# Designing an antibody Fv against ribonuclease P protein

Target, the ribonuclease P protein component from Taylorella: MLSNEESSFSKRVRLLNPSEFDQVFKKRMIKRGVFLTLHYSKNDFDYPRLGLVIAKKFFKKAVQRNAIKRILREEFRVRKLQLSSNDYVFRAHKALPPMTLTELKRITKTDVLDLFNRIERNDK

Starting Fv, numbered sequentially along each chain: VH: QVQLQESGAELMKPGASVKLSCKTSGYTSKLPVIEWLKQRPGHGLEWVGEITIAFSLAKYNEKFKGRATFTADTSSNMAYMQLSSLTTEDSAIYYCAREPEDYPGVFAYWGQGTSVTVSS VL: DIVMTQSPSSLSVSAGEKVTLSCKSSQSLLDEELGINFLAWYQQKPGQAPKLLIYGASDRYSGVPDRFTGSGSGTDFTLTISSVQAEDLAVYYCQNYGSEVFTFGAGTKLELK

In silico complex, binder last:
Amino acid sequence: MLSNEESSFSKRVRLLNPSEFDQVFKKRMIKRGVFLTLHYSKNDFDYPRLGLVIAKKFFKKAVQRNAIKRILREEFRVRKLQLSSNDYVFRAHKALPPMTLTELKRITKTDVLDLFNRIERNDK
Amino acid sequence: QVQLQESGAELMKPGASVKLSCKTSGYTSKLPVIEWLKQRPGHGLEWVGEITIAFSLAKYNEKFKGRATFTADTSSNMAYMQLSSLTTEDSAIYYCAREPEDYPGVFAYWGQGTSVTVSS
Amino acid sequence: DIVMTQSPSSLSVSAGEKVTLSCKSSQSLLDEELGINFLAWYQQKPGQAPKLLIYGASDRYSGVPDRFTGSGSGTDFTLTISSVQAEDLAVYYCQNYGSEVFTFGAGTKLELK
Repeated sequence: MLSNEESSFSKRVRLLNPSEFDQVFKKRMIKRGVFLTLHYSKNDFDYPRLGLVIAKKFFKKAVQRNAIKRILREEFRVRKLQLSSNDYVFRAHKALPPMTLTELKRITKTDVLDLFNRIERNDK
Repeated sequence: QVQLQESGAELMKPGASVKLSCKTSGYTSKLPVIEWLKQRPGHGLEWVGEITIAFSLAKYNEKFKGRATFTADTSSNMAYMQLSSLTTEDSAIYYCAREPEDYPGVFAYWGQGTSVTVSS
Repeated sequence: DIVMTQSPSSLSVSAGEKVTLSCKSSQSLLDEELGINFLAWYQQKPGQAPKLLIYGASDRYSGVPDRFTGSGSGTDFTLTISSVQAEDLAVYYCQNYGSEVFTFGAGTKLELK
């Protein structure tokens, strides 16, 4: 069980098409963080899924967007056995002031950890 | 319960600087963002900007950039707004506010407001 | 910046009457991706801070009475008070929160006759 789920952050646990994203957004279940919003909706699976929307209008450089996405996927991966069977979408809602990539990664990780912690409290 | 306590009224002369404070408590997020707003009689509300206390990460409305400066003290959960080069147009009530946990972009929790009066 | 225009600037009504307040934005507040209108309404009584009434154009904030109804989409929005009560005497503000800079209307003052 752990080895199968652990070895694959595959298409199975990712939201891929616009209609999947729309289904999450229309439920309007949202937690707002510093620069991320976490949208969520109960799904019909026995496992959580992840979608990411890190728009170029907020983060112009691909290295920034990719760093944010990598952190979000990793924090989801380490938590997926504890997460409820929801579809989770992280969306950037504002730009940040200029900073180093190291600082961006730190803020991103802190923001996503706070968002997941608030979701876990609400599920209980 | 989220609470915001602001500093007391200020009487100022043109050209001076003033520093207003806002203490926040009673929240579930470890990353409070403090919003600052200005309300002049007859002019409604203006958003001055915001600060994320834990990171001292400030964002300003361009109208106030260079005149408003946000700082924070994470250990005391304090946010500060300094206004410099005051004019009579800065006479207003200044609020600090916070968003609700579940309704982003709106202001559910407000301080009591700080009156700043600038007169010659 | 998105300009928010409220009308009328003031309104006198009798208790129990239905009141309709208008708010117009210079640009659409509809987020097409989310299907949400980023428009809020606030009530402010003399000597008090504003209180959040409506978010998302039509969603009542916790504890807000049913007589307050928000409606509209895009650039045209309405706050309706179905039966005005004495405690509803206040200034009402609309807010854009769909852009990087939050902007407010100039307010509508509601008074009883």

The structures and binding effects described here, however plausible, are computed rather than measured.

## VH E99Q and VH E101D

Q: Give me a call on VH E99Q with VH E101D: keep, cut, or indifferent?

A: Indifferent; predicted binding is about flat, so the starting design remains the parent. VH Gln99 still lies against target Arg32, with a hydrogen bond replacing the salt bridge. The shorter VH Asp101 keeps the salt bridge to target Arg118 and adds a backbone hydrogen bond with Arg32.

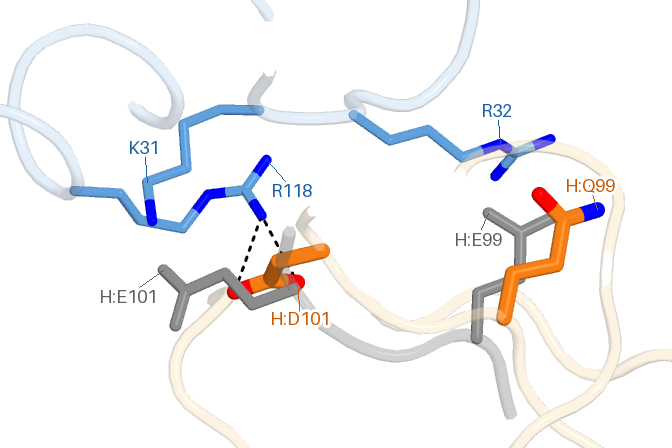
VH E99Q and E101D (old side chains gray, new orange) with target Lys31, Arg32 and Arg118 (blue). Only one of the repeated predictions is pictured each time, with dashes for its possible hydrogen bonds; the text follows the consensus of the predictions, so the two can differ.

## VH P104L and VL L34E

Q: Should I expect VH P104L with VL L34E to boost binding?

A: No, expect a steep decline. In the parent, VH Pro104 rests on target Ile30 and Arg32, and VL Leu34 on target Phe25, His39 and Arg91. The new design cannot be placed reliably, so lost nonpolar packing is only a possible cause.

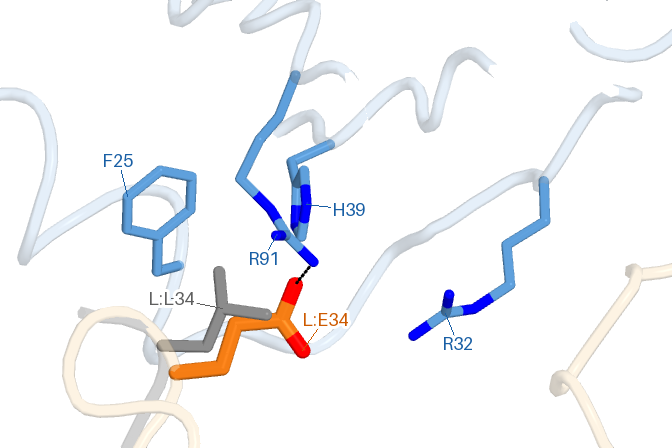
VL L34E with target Phe25, His39 and Arg91.

## VH E50S and VL D31G

Q: Would VH E50S with VL D31G disrupt binding?

A: Yes, severe disruption is predicted, with no dependable bound structure. Serine cannot reproduce the salt bridge from VH Glu50 to target Lys94. VL Asp31 only grazes target Arg91, but glycine might loosen its loop, so either replacement could be responsible.

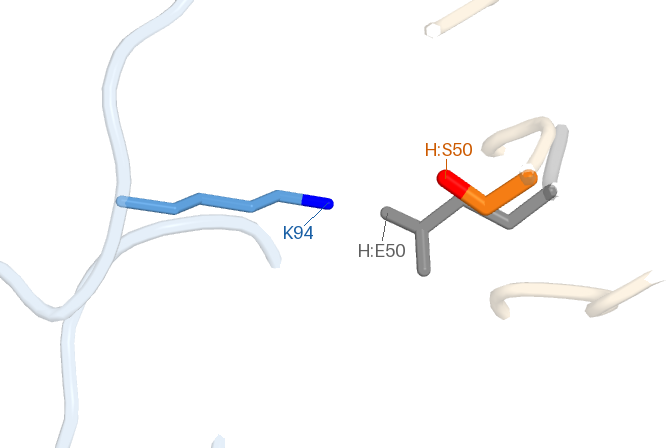
VH E50S with target Lys94.

## VH D102A and VL L34N

Q: In your opinion, does VH D102A with VL L34N push affinity up or down?

A: Far down, by prediction, and the binding geometry becomes uncertain. VH Ala102 lacks the charge that pairs with target Lys31, while polar VL Asn34 probably suits the patch around target Phe25 less well than leucine.

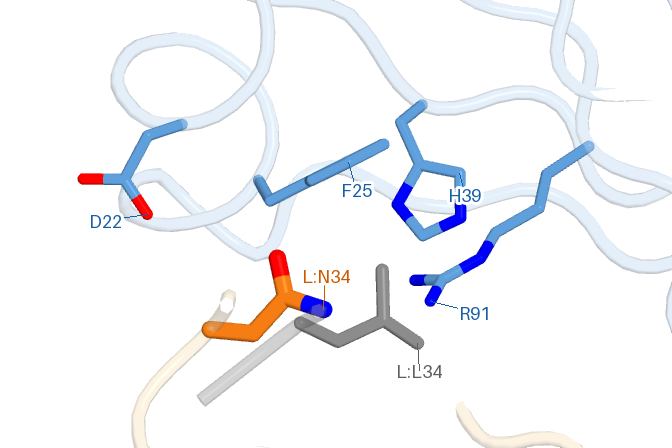
VL L34N with target Phe25, His39 and Arg91.

## VH P104T and VL L34Y

Q: If we swap in VH P104T and VL L34Y, does the binder hold on any differently?

A: Yes, it is predicted to lose much of its hold. VH Thr104 gains a hydrogen bond to target Arg32 but leaves Ile30. VL Tyr34 keeps leucine's partners and adds a hydrogen bond to target Arg91. Proline's rigidity or leucine's fit may matter more than these bonds.

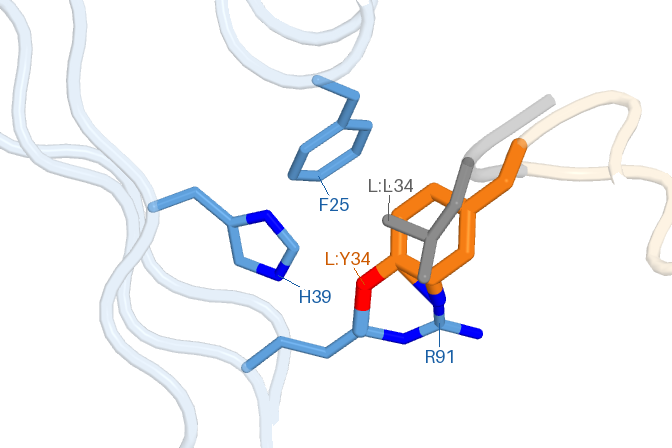
VL L34Y with target Phe25, His39 and Arg91.

## VH T28K and VH D102N

Q: I'm planning to introduce VH T28K and VH D102N. What happens to binding?

A: Predicted binding stays put, as does the parent. VH residue 28 bonds to target Arg121 through its backbone, which lysine preserves. VH Asn102 exchanges the salt bridge with target Lys31 for a hydrogen bond and packing, suggesting that this charge is dispensable.

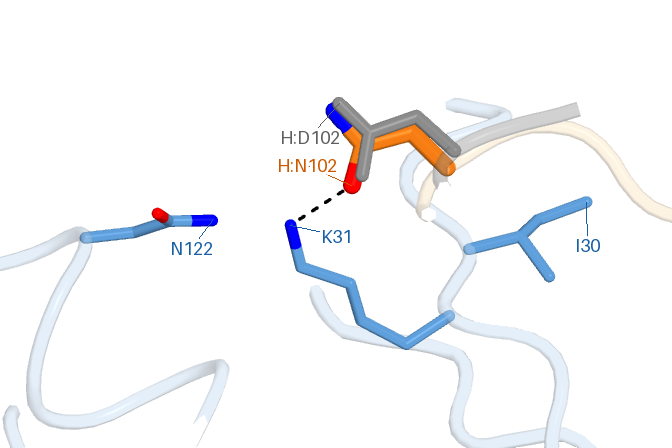
VH D102N with target Ile30, Lys31 and Asn122.

## VH T52D and VL E33G

Q: Keep, cut, or indifferent on VH T52D with VL E33G?

A: Cut; predicted binding worsens sharply, and no trustworthy complex emerges. VH Thr52 sits against nonpolar target Val34, where a charge may be costly. VL Glu33 only brushes the surface around target Phe25 and Arg91, though glycine could unsettle the loop.

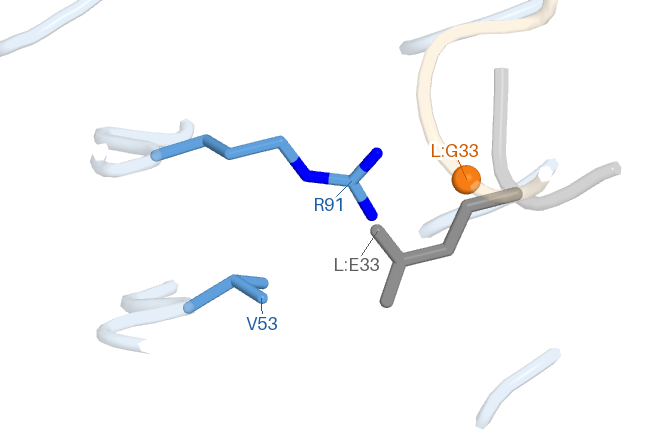
VL E33G with target Val53 and Arg91.

## VH V33I and VL Y61A

Q: Should I expect a boost from VH V33I with VL Y61A?

A: Yes, a boost is predicted, and this design becomes the parent. One carbon larger, VH Ile33 reaches target Val34, whereas valine has no stable contact. VL residue 61 has no lasting contact in either form, so the added hydrophobic packing is a plausible cause, though untested alone.

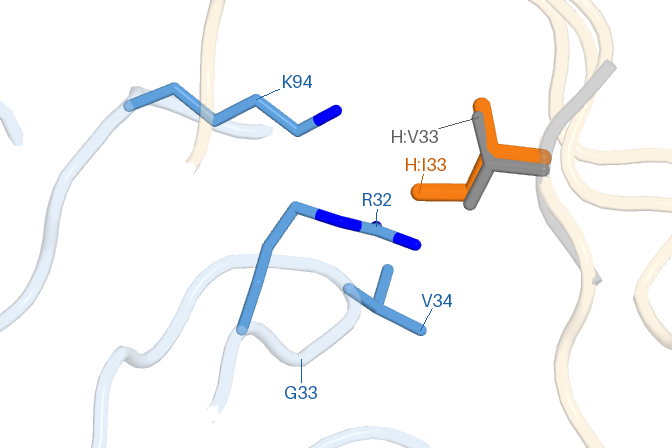
VH V33I with target Arg32, Gly33, Val34 and Lys94.

## VH T28Y and VH L57Y

Q: Would VH T28Y with VH L57Y disrupt binding?

A: Yes, modelled binding weakens. VH Tyr28 keeps its backbone bond and gains contact with target Arg118. VH Tyr57 leaves target Pro97 for Met99 and Ile107. Elsewhere, VH Glu101 gains a salt bridge to target Lys31, but VH Ile33 loses target Val34. The bulky rings may shift the fit.

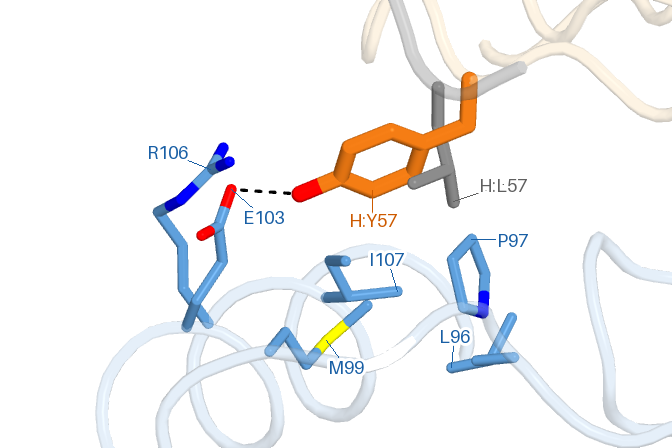
VH L57Y with target Pro97, Met99 and Ile107.

## VH L31P and VH A58D

Q: Does VH L31P with VH A58D push affinity up or down?

A: Down, by a large predicted margin, leaving no reliable structure. VH Leu31 nestles against target Val34, Thr110 and Asp114; proline could sacrifice that packing and distort the loop. VH Ala58 skims target Pro97, where aspartate's charge may also be unwelcome.

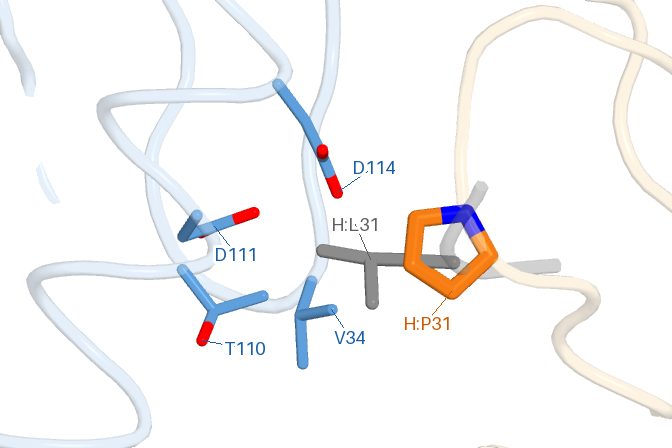
VH L31P with target Val34, Thr110 and Asp114.

## VL E33L and VL V101P

Q: With VL E33L and VL V101P swapped in, does the binder hold on differently?

A: Yes, it is predicted to hold on better and becomes the parent. In the outgoing parent, VL Glu33 touches target Phe25 and forms a salt bridge with Arg91. Leucine gives up the bridge but offers the ring a nonpolar partner. VL residue 101 makes no consistent contact before or after.

Elsewhere, VH Leu57 reaches target Met99, and VH Lys59 engages target Ala95 and Pro97, while bonds from VH Glu101 to target Arg118 and VL Gly35 to target Arg28 disappear. Either replacement could drive this rearrangement.

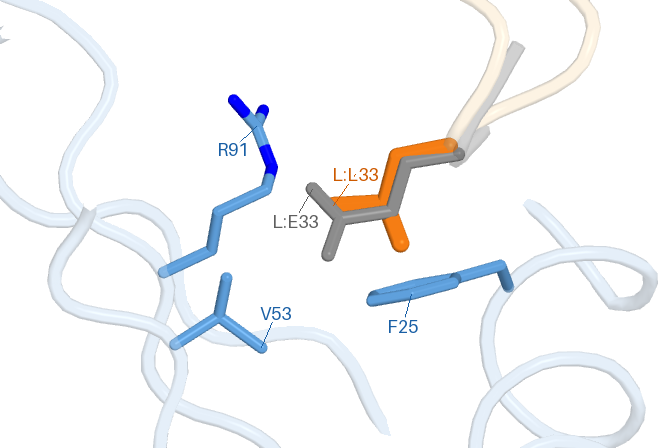
VL E33L with target Phe25, Val53 and Arg91.

## VH T28S and VL D59W

Q: What happens if I introduce VH T28S and VL D59W?

A: Computed binding hardly moves, and the parent stands. VH Ser28 retains the backbone bond to target Arg121. VL Trp59 leans on target Arg28, whereas this parent's aspartate has no steady partner, yet the pair shows no clear benefit.

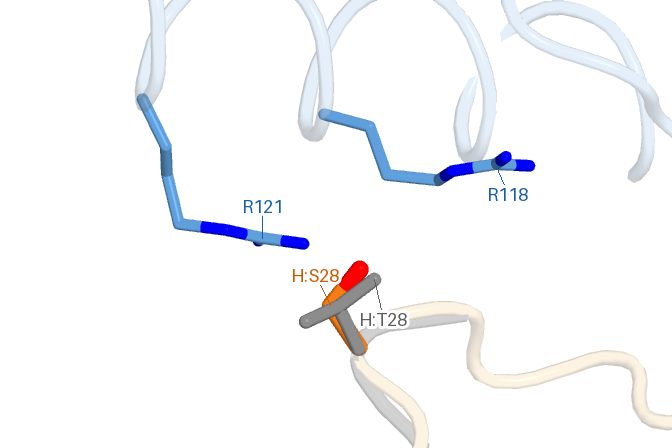
VH T28S with target Arg118 and Arg121.

## VH D102T and VL I36E

Q: Your call on VH D102T with VL I36E: keep, cut, or indifferent?

A: Keep; predicted binding improves, making this the parent. VL Glu36 turns a now idle position into a salt bridge with target Arg28. VH Thr102 trades the bridge to target Lys31 for packing against Ile30, joined by VH Tyr103, while VH Glu99 and Pro100 gain contacts with target Arg32. Both charge pairing and a snugger loop may contribute.

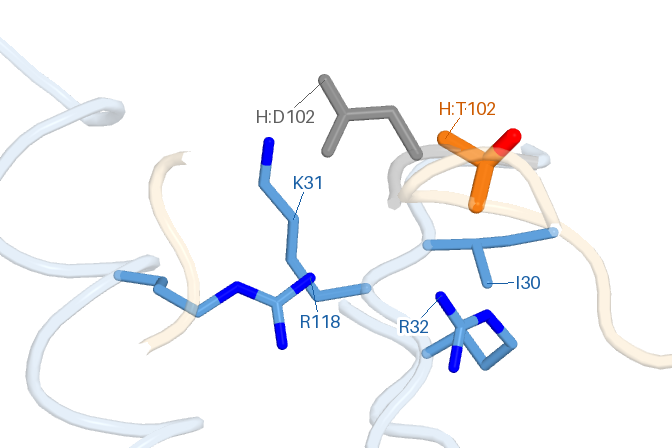
VH D102T with target Ile30, Lys31 and Arg32.

## VH E99Q and VH T102N

Q: Should I expect VH E99Q with VH T102N to boost binding?

A: No, expect little change; the parent stays. VH Gln99 remains against target Arg32, with a backbone hydrogen bond instead of the salt bridge. VH Asn102 and Tyr103 lose their packing against target Ile30, perhaps offset by a restored salt bridge from VH Glu101 to target Arg118.

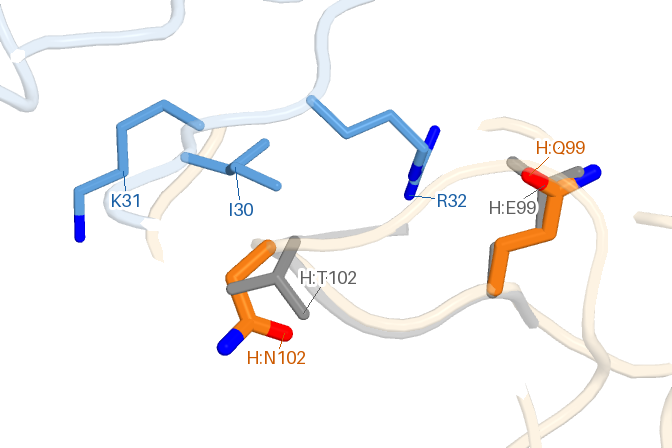
VH E99Q and T102N with target Ile30, Lys31 and Arg32.

## What this target wants

The best design carries VH V33I and D102T plus VL E33L, I36E, Y61A and V101P, and is predicted to bind far better than the start, with a confidently modelled interface.

Its sequence: VH: QVQLQESGAELMKPGASVKLSCKTSGYTSKLPIIEWLKQRPGHGLEWVGEITIAFSLAKYNEKFKGRATFTADTSSNMAYMQLSSLTTEDSAIYYCAREPETYPGVFAYWGQGTSVTVSS VL: DIVMTQSPSSLSVSAGEKVTLSCKSSQSLLDELLGENFLAWYQQKPGQAPKLLIYGASDRASGVPDRFTGSGSGTDFTLTISSVQAEDLAVYYCQNYGSEPFTFGAGTKLELK

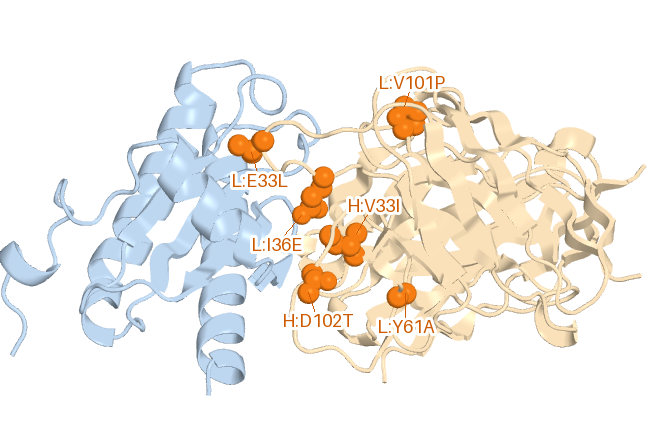
The final complex, with the target pale blue, the binder pale orange and the replaced side chains as orange spheres.

The predictions favor aliphatic side chains at VH 31 and 33 around target Val34, VH 57 by target Pro97, and VL 33 and 34 against target Phe25. VH Phe55 covers target Ile107 and Thr110, while VH Thr102, Tyr103 and Pro104 lie along target Ile30 and Arg32. Acidic side chains meet the target's bases: VH Glu50 pairs with Lys94, VH Glu99 with Arg32, and VL Glu36 and Asp59 with Arg28. Charge appears optional at VH 99 and 102, and VH 28 tolerates lysine or serine.

Because the replacements come in pairs, individual blame is uncertain. Still, the predictions argue against polar or bulky substitutes for VL Leu34, replacing VH Pro104 or Glu50, aspartate at VH 52 or 58, tyrosines at VH 28 and 57 together, proline at VH 31, and glycine at VL 31 or 33.